Nanobody edits against a bacterial PilZ domain

A binder for this bacterial PilZ domain-containing protein faced a mixed surface of strands and loops, where hydrophobic and aromatic side chains lay beside charged and polar ones. The chemical problem was to cover the oily parts without burying a polar group that had no partner. All structures and binding effects described here were computed, not measured.

Target sequence: MPTKVSESKQAHGQSTERRRGRRMNSRVPVRLEWDDAGGKRSSAEAHTRIINPYGCMVVLPHSLVLEQRVALTNLSTHSSNAAIIVWKGQSRPDGWEYGVELVAPEMDFWGLEL

Starting nanobody: QVQLVESGGGLVQAGGSLRLSCAASGFTFSNHLMHWYRQAPGKEREWVAAIGRSGSSTHYADSVKGRFTISRDNAKNTVYLQMNSLKPEDTAVYYCNVRKFDAEDGLIPYWGQGTQVTVSS

Structure prediction before any mutation:
């Protein structure tokens, strides 16, 4: 049997399967800022495709690498947080999909969620 | 499935040191950022530190910078937190955390059970 059932009993020593963060298929306007390989400050604006308390997905026309450090700003709330590129999807006509992980997530970074 | 098991907590005098370990399994450890959090009695869980996949990039909460060091050993699937110059305010349950990216649901957090650190004055 898969361990998902036994994980409902995981008071001891095991990572529990988290109740999935409430995925919100919201388009939130954000800015990403980073230092490129030459040390020059770059930025891009996008709308998110998926958000939860731990991060988001965006599409950017820039080729970023995994573990690229970025400053992520929610343009609706003006909140900013350090974030890291943790996933890069396939190439698209409008760039690449990126998973963006908030380093120290704040409960209200996205607004009224969670 | 994902399992994170913290160890190394205990009772220590202020100014002392402890080294926490987190043994990880059920995922490709070397492909993921790893985090430490802590939760003091009556307070919300707070982020403490993070480390990149290779161990070369590290990030710290301001309250622990210069005192705590996060590290990892990808051959042993283990992340560590070396805690020096401990203060009573560092008393908390310390948790290991990983977030796995899911293309449909985004970043999904997994937590260990925690290990208690108590710093006496």
């Amino acid at each position: 049997m898969p361990t998902k059932v036994s994980e409902s009993k995981q008071a001891h020593g095991q990572s529990t399967e988290r109740r999935r963060g409430r995925r919100m298929n919201s388009r939130v306007p954000v800015r990403l800022e980073w230092d490129d390989a030459g040390g020059k400050r770059s930025s891009a604006e996008a709308h998110t495709r998926i958000i939860n308390p731990y991060g988001c997905m965006v599409v950017l026309p820039h080729s970023l690498v995994l573990e690229q450090r970025v400053a992520l700003t929610n343009l609706s709330t003006h909140s900013s947080n350090a974030a890291i590129i943790v996933w890069k999807g396939q190439s698209r006509p409008d760039g690449w999909e990126y998973g963006v992980e908030l380093v120290a997530p704040e409960m209200d970074f996205w607004g009224l969620e969670l | 499935q994902v399992q994170l098991v913290e160890s190394g907590g205990g009772l220590v005098q202020a100014g002392g040191s402890l080294r926490l370990s987190c043994a990880a399994s059920g995922f490709t450890f070397s492909n993921h950022l790893m985090h430490w959090y802590r939760q003091a009695p009556g307070k919300e869980r707070e982020w403490v530190a993070a480390i990149g996949r290779s161990g070369s990039s590290t990030h710290y909460a301001d309250s622990v910078k210069g005192r705590f060091t996060i590290s990892r050993d990808n051959a042993k699937n283990t992340v560590y937190l070396q805690m020096n110059s401990l203060k009573p305010e560092d008393t908390a349950v310390y948790y290991c955390n990983v977030r796995k990216f899911d293309a449909e649901d985004g970043l999904i957090p997994y937590w260990g059970q925690g290990t208690q650190v108590t710093v006496s004055s």

Residues are numbered sequentially along each chain, not by an antibody scheme. At the start, the binder's CDR1 and CDR2 met the target around Glu67, Ile84 and Val86, while CDR3 reached Asn52, Tyr54 and Trp87. Each variant was built on and compared with the best design so far, the incumbent. All edits were in the binder.

1. A103F+L107T, both in CDR3, was predicted to disfavor binding. Ala103 had grazed the target's Ile50 and Met57, whereas phenylalanine lay against Trp87. Thr107 kept leucine's backbone hydrogen bond to target Asn52 and its contact with Tyr54, but lost Glu101. The pose shifted, and neither edit could be blamed alone. The starting design remained the incumbent.

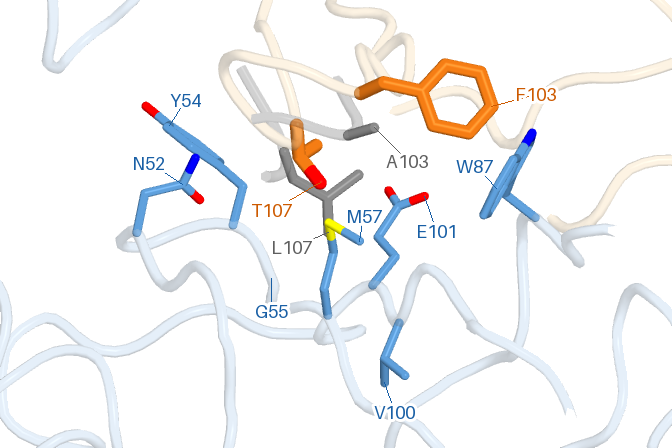
L107T and A103F near target Asn52, Tyr54 and Trp87, with old side chains gray, new ones orange and target residues blue. Each close-up shows one of several predicted models, with close polar atoms joined by dashes; some don't hold up in repeat predictions, and the text doesn't count them.

2. Swapping in A50V+R99K left a stronger predicted binder. In CDR2, Ala50 had only brushed target Val103, while valine rested on Ile84, which the binder's His59 left as the pose moved. In CDR3, Lys99 preserved arginine's contact with target Tyr54 and salt bridge to Glu101, giving up Pro105 and a hydrogen bond to the Leu102 backbone. Valine's hydrophobic fit may have helped. Both edits were carried forward.

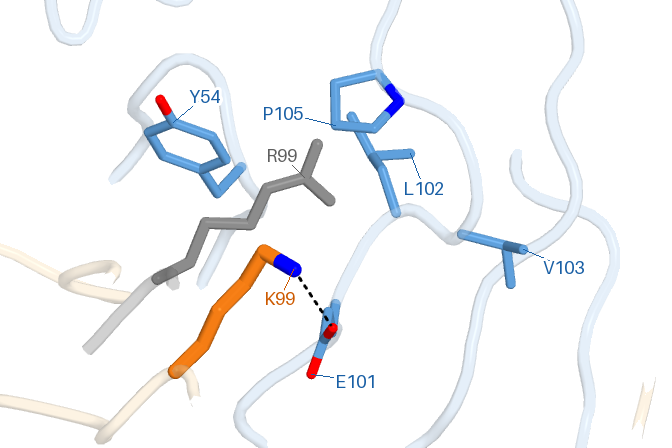
R99K beside target Tyr54, Glu101, Leu102 and Pro105.

3. The predicted affinity class for L33V+G52Q+R53H was essentially unaltered. In CDR1, Val33 kept target Ile84 but traded Glu67 and Val86 for Glu101. In CDR2, Gln52 reached further than glycine, hydrogen-bonding to the target's Glu67 backbone and touching Arg69 and Ile84. His53 lost arginine's salt bridge and backbone hydrogen bond to Glu67, along with Leu66. Gains and losses may have cancelled, and the incumbent stayed.

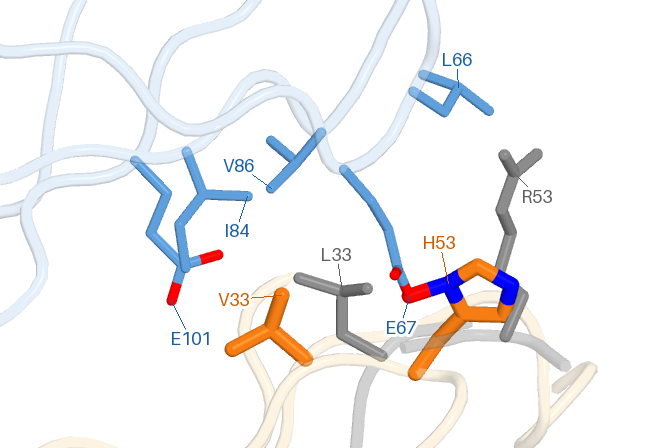
L33V and R53H with target Leu66, Glu67, Ile84 and Val86.

4. When F101Q+G106Q was applied to CDR3, predicted binding fell sharply. Phe101 had covered the target's Met57, Trp87 and Gly99; glutamine reached only Trp87, albeit with a hydrogen bond. Gln106 bonded to target Asn52, which glycine had merely skimmed, but the binder's Asp105 lost its backbone bond there. The new polar contacts probably could not repay the lost hydrophobic cover. The variant was dropped.

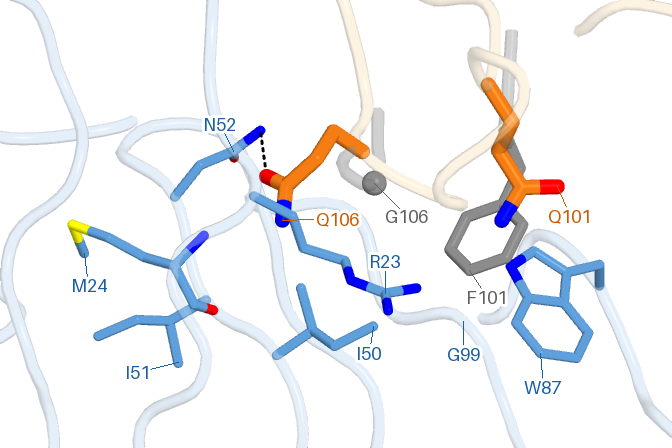
F101Q and G106Q near target Ile50, Asn52, Trp87 and Gly99.

5. L33M+S54N+L107P was predicted to favor binding. Met33 held the target's Ile84 and Val86, though not Glu67, and Asn54 in CDR2 gained only a faint touch of Glu67. Pro107 retained the backbone bond to target Asn52 and the Tyr54 contact, exchanging Glu101 for Gly55. In the shifted pose, the binder's Phe101 also reached Cys56 and Val86, and its Ala103 met Trp87, suggesting a better-seated CDR3. This became the incumbent.

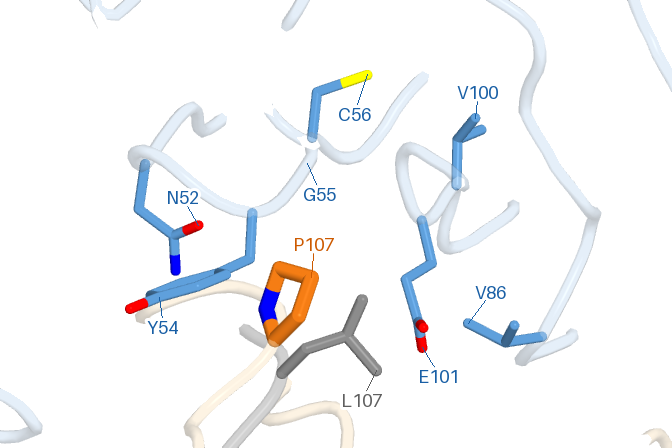
L107P beside target Asn52, Tyr54, Gly55 and Glu101.

6. Swapping in A103T+D105Y+P107Y gave a far weaker predicted binder. Ala103 had rested on target Trp87, while Asp105 and Pro107 held Asn52 through backbone hydrogen bonds. The variant could not be placed reliably, so its contacts were unknown. The bulky tyrosines may have crowded the loop, and the incumbent was kept.

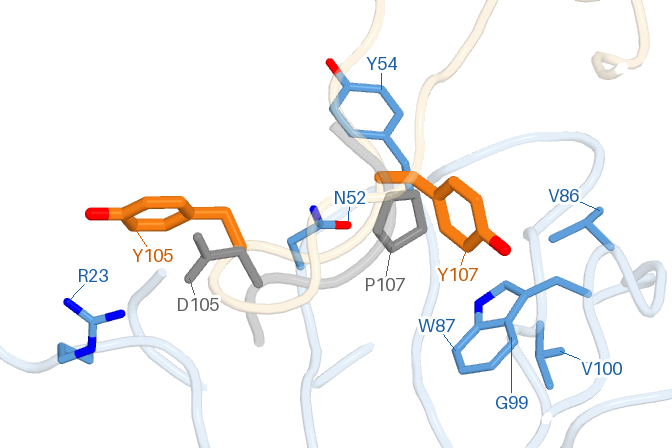
P107Y and D105Y near target Arg23, Asn52 and Tyr54.

7. The predicted affinity class for R53L+S57K+I108Y was severely compromised. Leu53 kept the backbone bond to target Glu67 but lost the salt bridge and Leu66. Lys57, like serine, hardly met Glu67, and Tyr108 in CDR3 lost isoleucine's contact with target Ala11. The binder's His59 also released target Arg69. Weakened polar pairing along CDR2 plausibly contributed. None of these edits was kept.

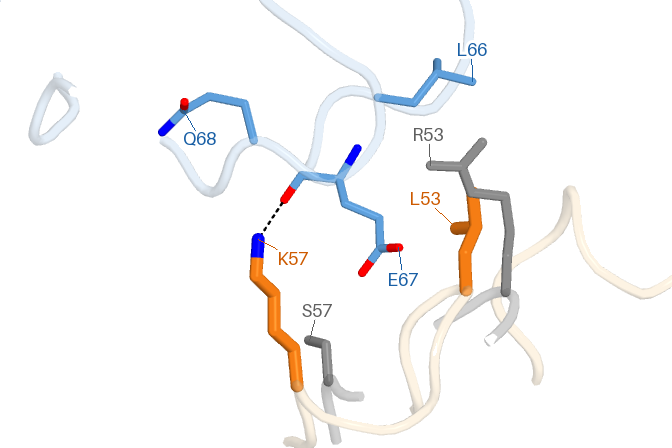
R53L and S57K with target Leu66, Glu67 and Gln68.

8. With F101L+I108F applied, predicted binding went far down. Leu101 still touched the target's Met57 and Trp87 but not Cys56, Val86 or Gly99. Phe108 moved from target Ala11 to Ser15 and Arg18, while the binder's Ala103 left Trp87 and its Pro107 left Tyr54. Hydrophobicity alone seemed a poor substitute for a flat ring at 101, although the edit at 108 confounded that reading. The incumbent stood.

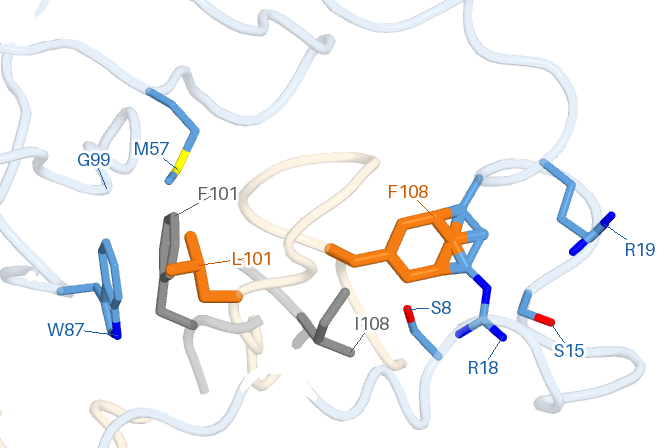
F101L and I108F near target Ser15, Arg18, Met57 and Trp87.

9. S56K+F101W was predicted to disfavor binding. Neither serine nor lysine at CDR2 position 56 had a lasting hold on the target. Trp101 kept most of phenylalanine's partners but lost target Val86, and the binder's Ala103 came off Trp87. The larger ring may have nudged the loop out of place. The variant was set aside.

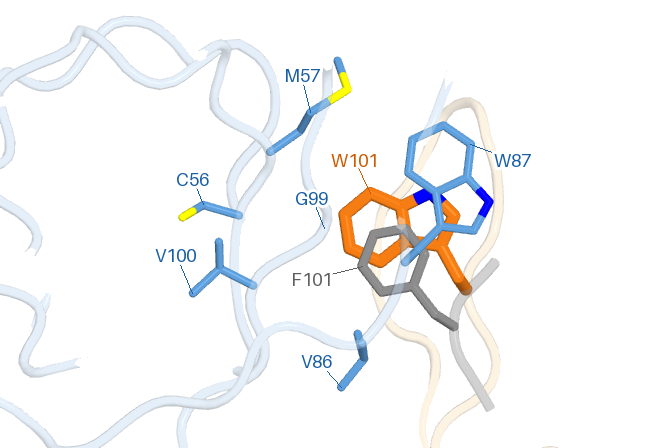
F101W among target Cys56, Met57, Val86, Trp87 and Gly99.

10. Swapping in G106E+I108Y left a much weaker predicted binder. Gly106 had lain lightly against the target's Ile50 and Asn52, and Ile108 against Ala11. No trustworthy pose emerged to explain the loss. Glycine needs little room and permits unusual backbone angles, either of which might have mattered here. The incumbent was unchanged.

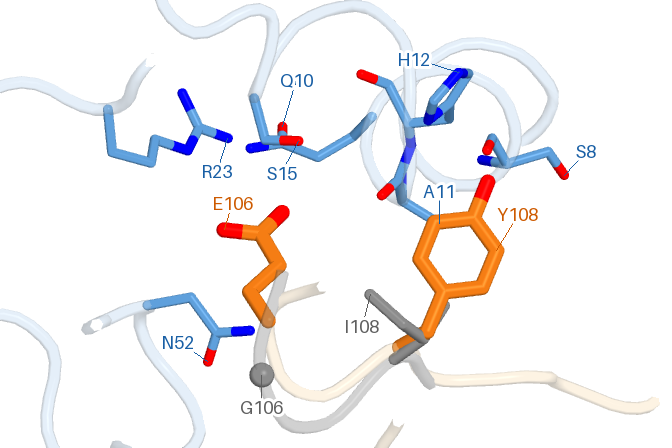
I108Y and G106E, laid onto the earlier design's pose, near target Ala11, Arg23 and Asn52.

11. The predicted affinity class for H35Q+R53Y was compromised. In CDR1, Gln35 reproduced histidine's hydrogen bond to target Glu101. Tyr53 kept the backbone bond to target Glu67 but forfeited the salt bridge and Leu66. That loss may have cost something, though variant 3 had absorbed it alongside a new bond from the binder's Gln52. Both edits were discarded.

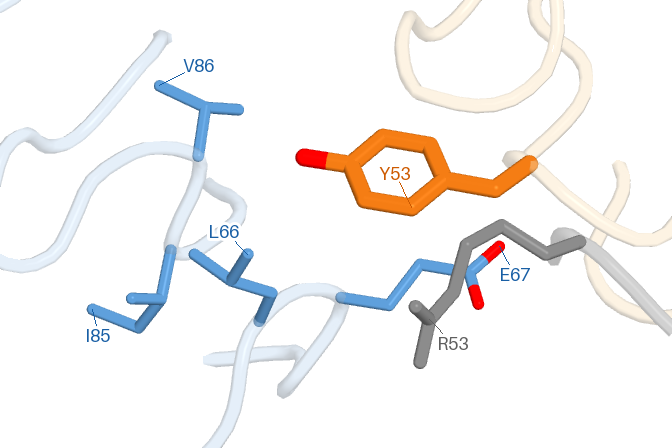
R53Y beside target Leu66, Glu67 and Val86.

12. When F101K+D105T was applied, predicted binding dropped steeply. Of phenylalanine's target partners, Lys101 retained only Trp87. Thr105 preserved aspartate's backbone bond to target Asn52 and added contact with Arg22 and Arg23. A charged, flexible chain was probably ill suited to the largely nonpolar patch the ring had covered. The incumbent held.

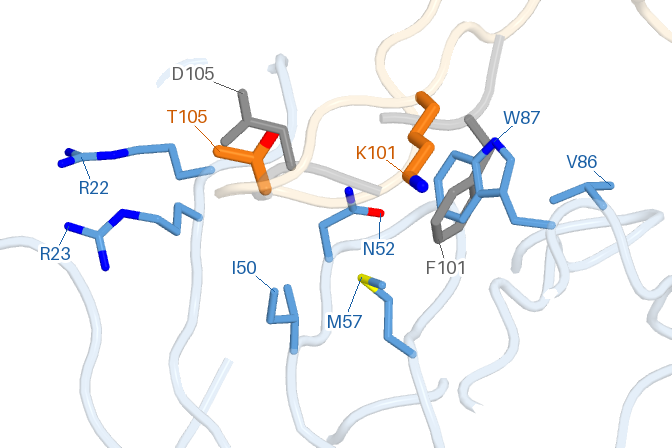
D105T and F101K with target Arg22, Arg23, Asn52, Met57 and Trp87.

13. S56D+F101W was predicted to work against binding. Asp56, like serine, found no stable target partner. Trp101 again lost target Val86, and the binder's Ala103 again left Trp87. Since opposite charges at 56 gave the same outcome here and in variant 9, tryptophan was the likelier cause. Neither edit was retained.

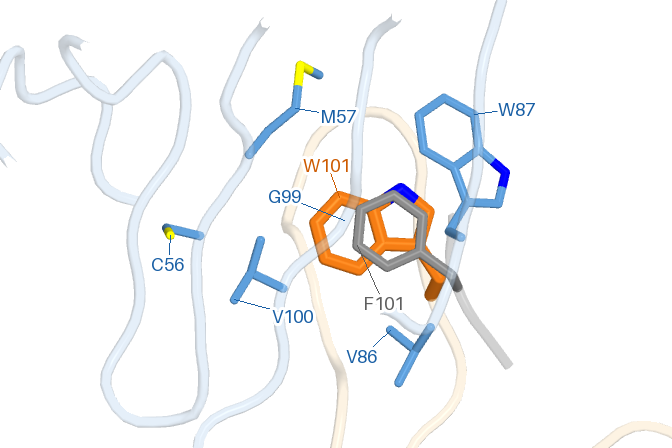
F101W against target Cys56, Met57, Val86 and Trp87.

14. Swapping in A103G+G106N produced a far weaker predicted binder. Without alanine's methyl group, Gly103 only grazed target Trp87. Asn106 made hydrogen bonds that glycine had not, to the target backbone at Ile50, Gly55 and Met57. However, the pose moved, and the binder's Phe101 lost Cys56, its Asp105 lost the Asn52 bond and its Pro107 lost Tyr54. The added side chain apparently displaced more useful contacts. The incumbent stayed.

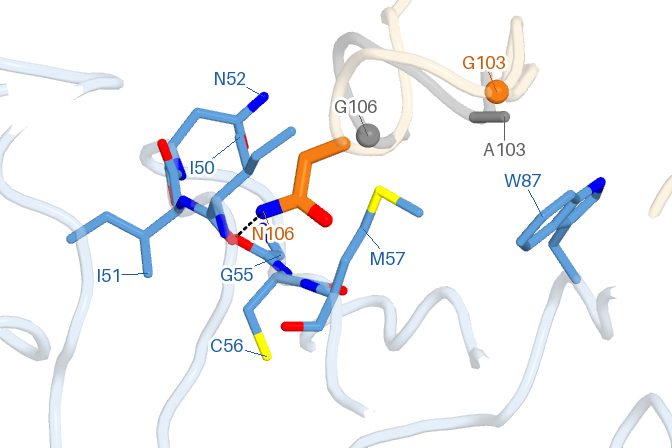
G106N and A103G near target Ile50, Gly55, Met57 and Trp87.

15. The predicted affinity class for A103P+E104R was improved. Pro103 rested on target Trp87 as alanine had, and Arg104, like glutamate, scarcely reached Ile50. The binder's Ile108 lost target Ala11. The contacts did not explain the gain, though proline may have stiffened CDR3 or the charge reversal may have helped at a distance. The pair became part of the incumbent.

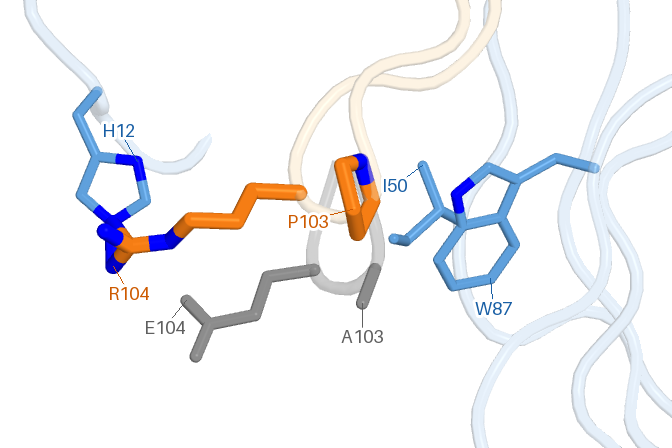
A103P and E104R with target His12, Ile50 and Trp87.

16. With S57P+H59N applied to CDR2, predicted binding went down. Pro57, like serine, remained peripheral to target Glu67. His59 had hydrogen-bonded to and leaned against target Arg69, whereas the smaller asparagine only brushed Arg69 and Val103. Losing that anchor was a plausible cause, although proline could also have strained the backbone. The variant was not adopted.

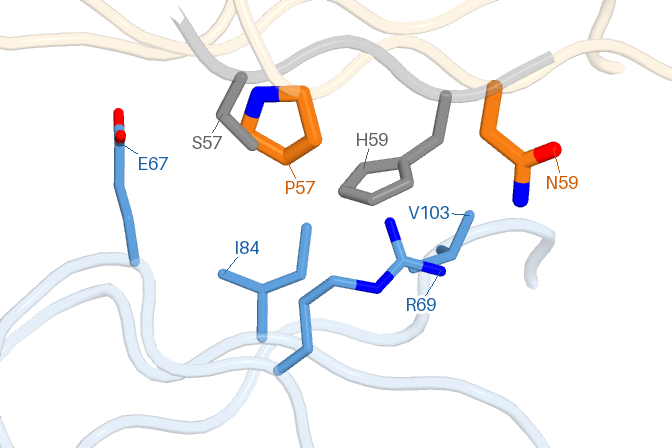
H59N and S57P near target Glu67, Arg69 and Val103.

The best design was variant 15, carrying L33M+A50V+S54N+R99K+A103P+E104R+L107P. It was predicted to bind far better than the start, with a confidently modelled interface.

Final nanobody: QVQLVESGGGLVQAGGSLRLSCAASGFTFSNHMMHWYRQAPGKEREWVAVIGRNGSSTHYADSVKGRFTISRDNAKNTVYLQMNSLKPEDTAVYYCNVKKFDPRDGPIPYWGQGTQVTVSS

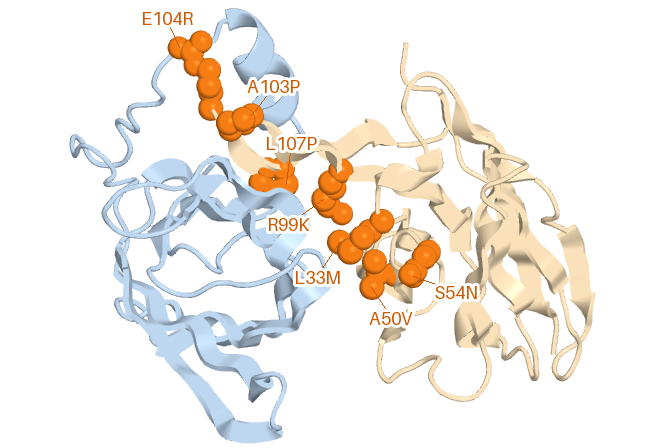
The whole final complex, with the target pale blue, the binder pale orange and side chains that differ from the start as orange spheres.

For this target, the predictions favored phenylalanine at binder position 101, covering the target's Met57, Val86, Trp87 and Gly99; every variant replacing it fared worse. Around it they favored a compact CDR3, with Pro103 on target Trp87, glycine at 106, backbone bonds from 105 and 107 to target Asn52, and Lys99, Pro107 and Pro109 against target Tyr54. Elsewhere, the best design placed hydrophobic Met33 on the target's Ile84 and Val86, and framework Trp47 on its Val103 and Ala104. Its polar anchors were Arg53 to target Glu67, His35 to target Glu101 and His59 to target Arg69.

The predictions argued against side chains at binder position 106, aromatics at 108, and giving up the CDR2 polar pairs without compensation, although these edits were never tested alone. New hydrogen bonds were not favored when they came at the expense of how CDR3 sat on the target.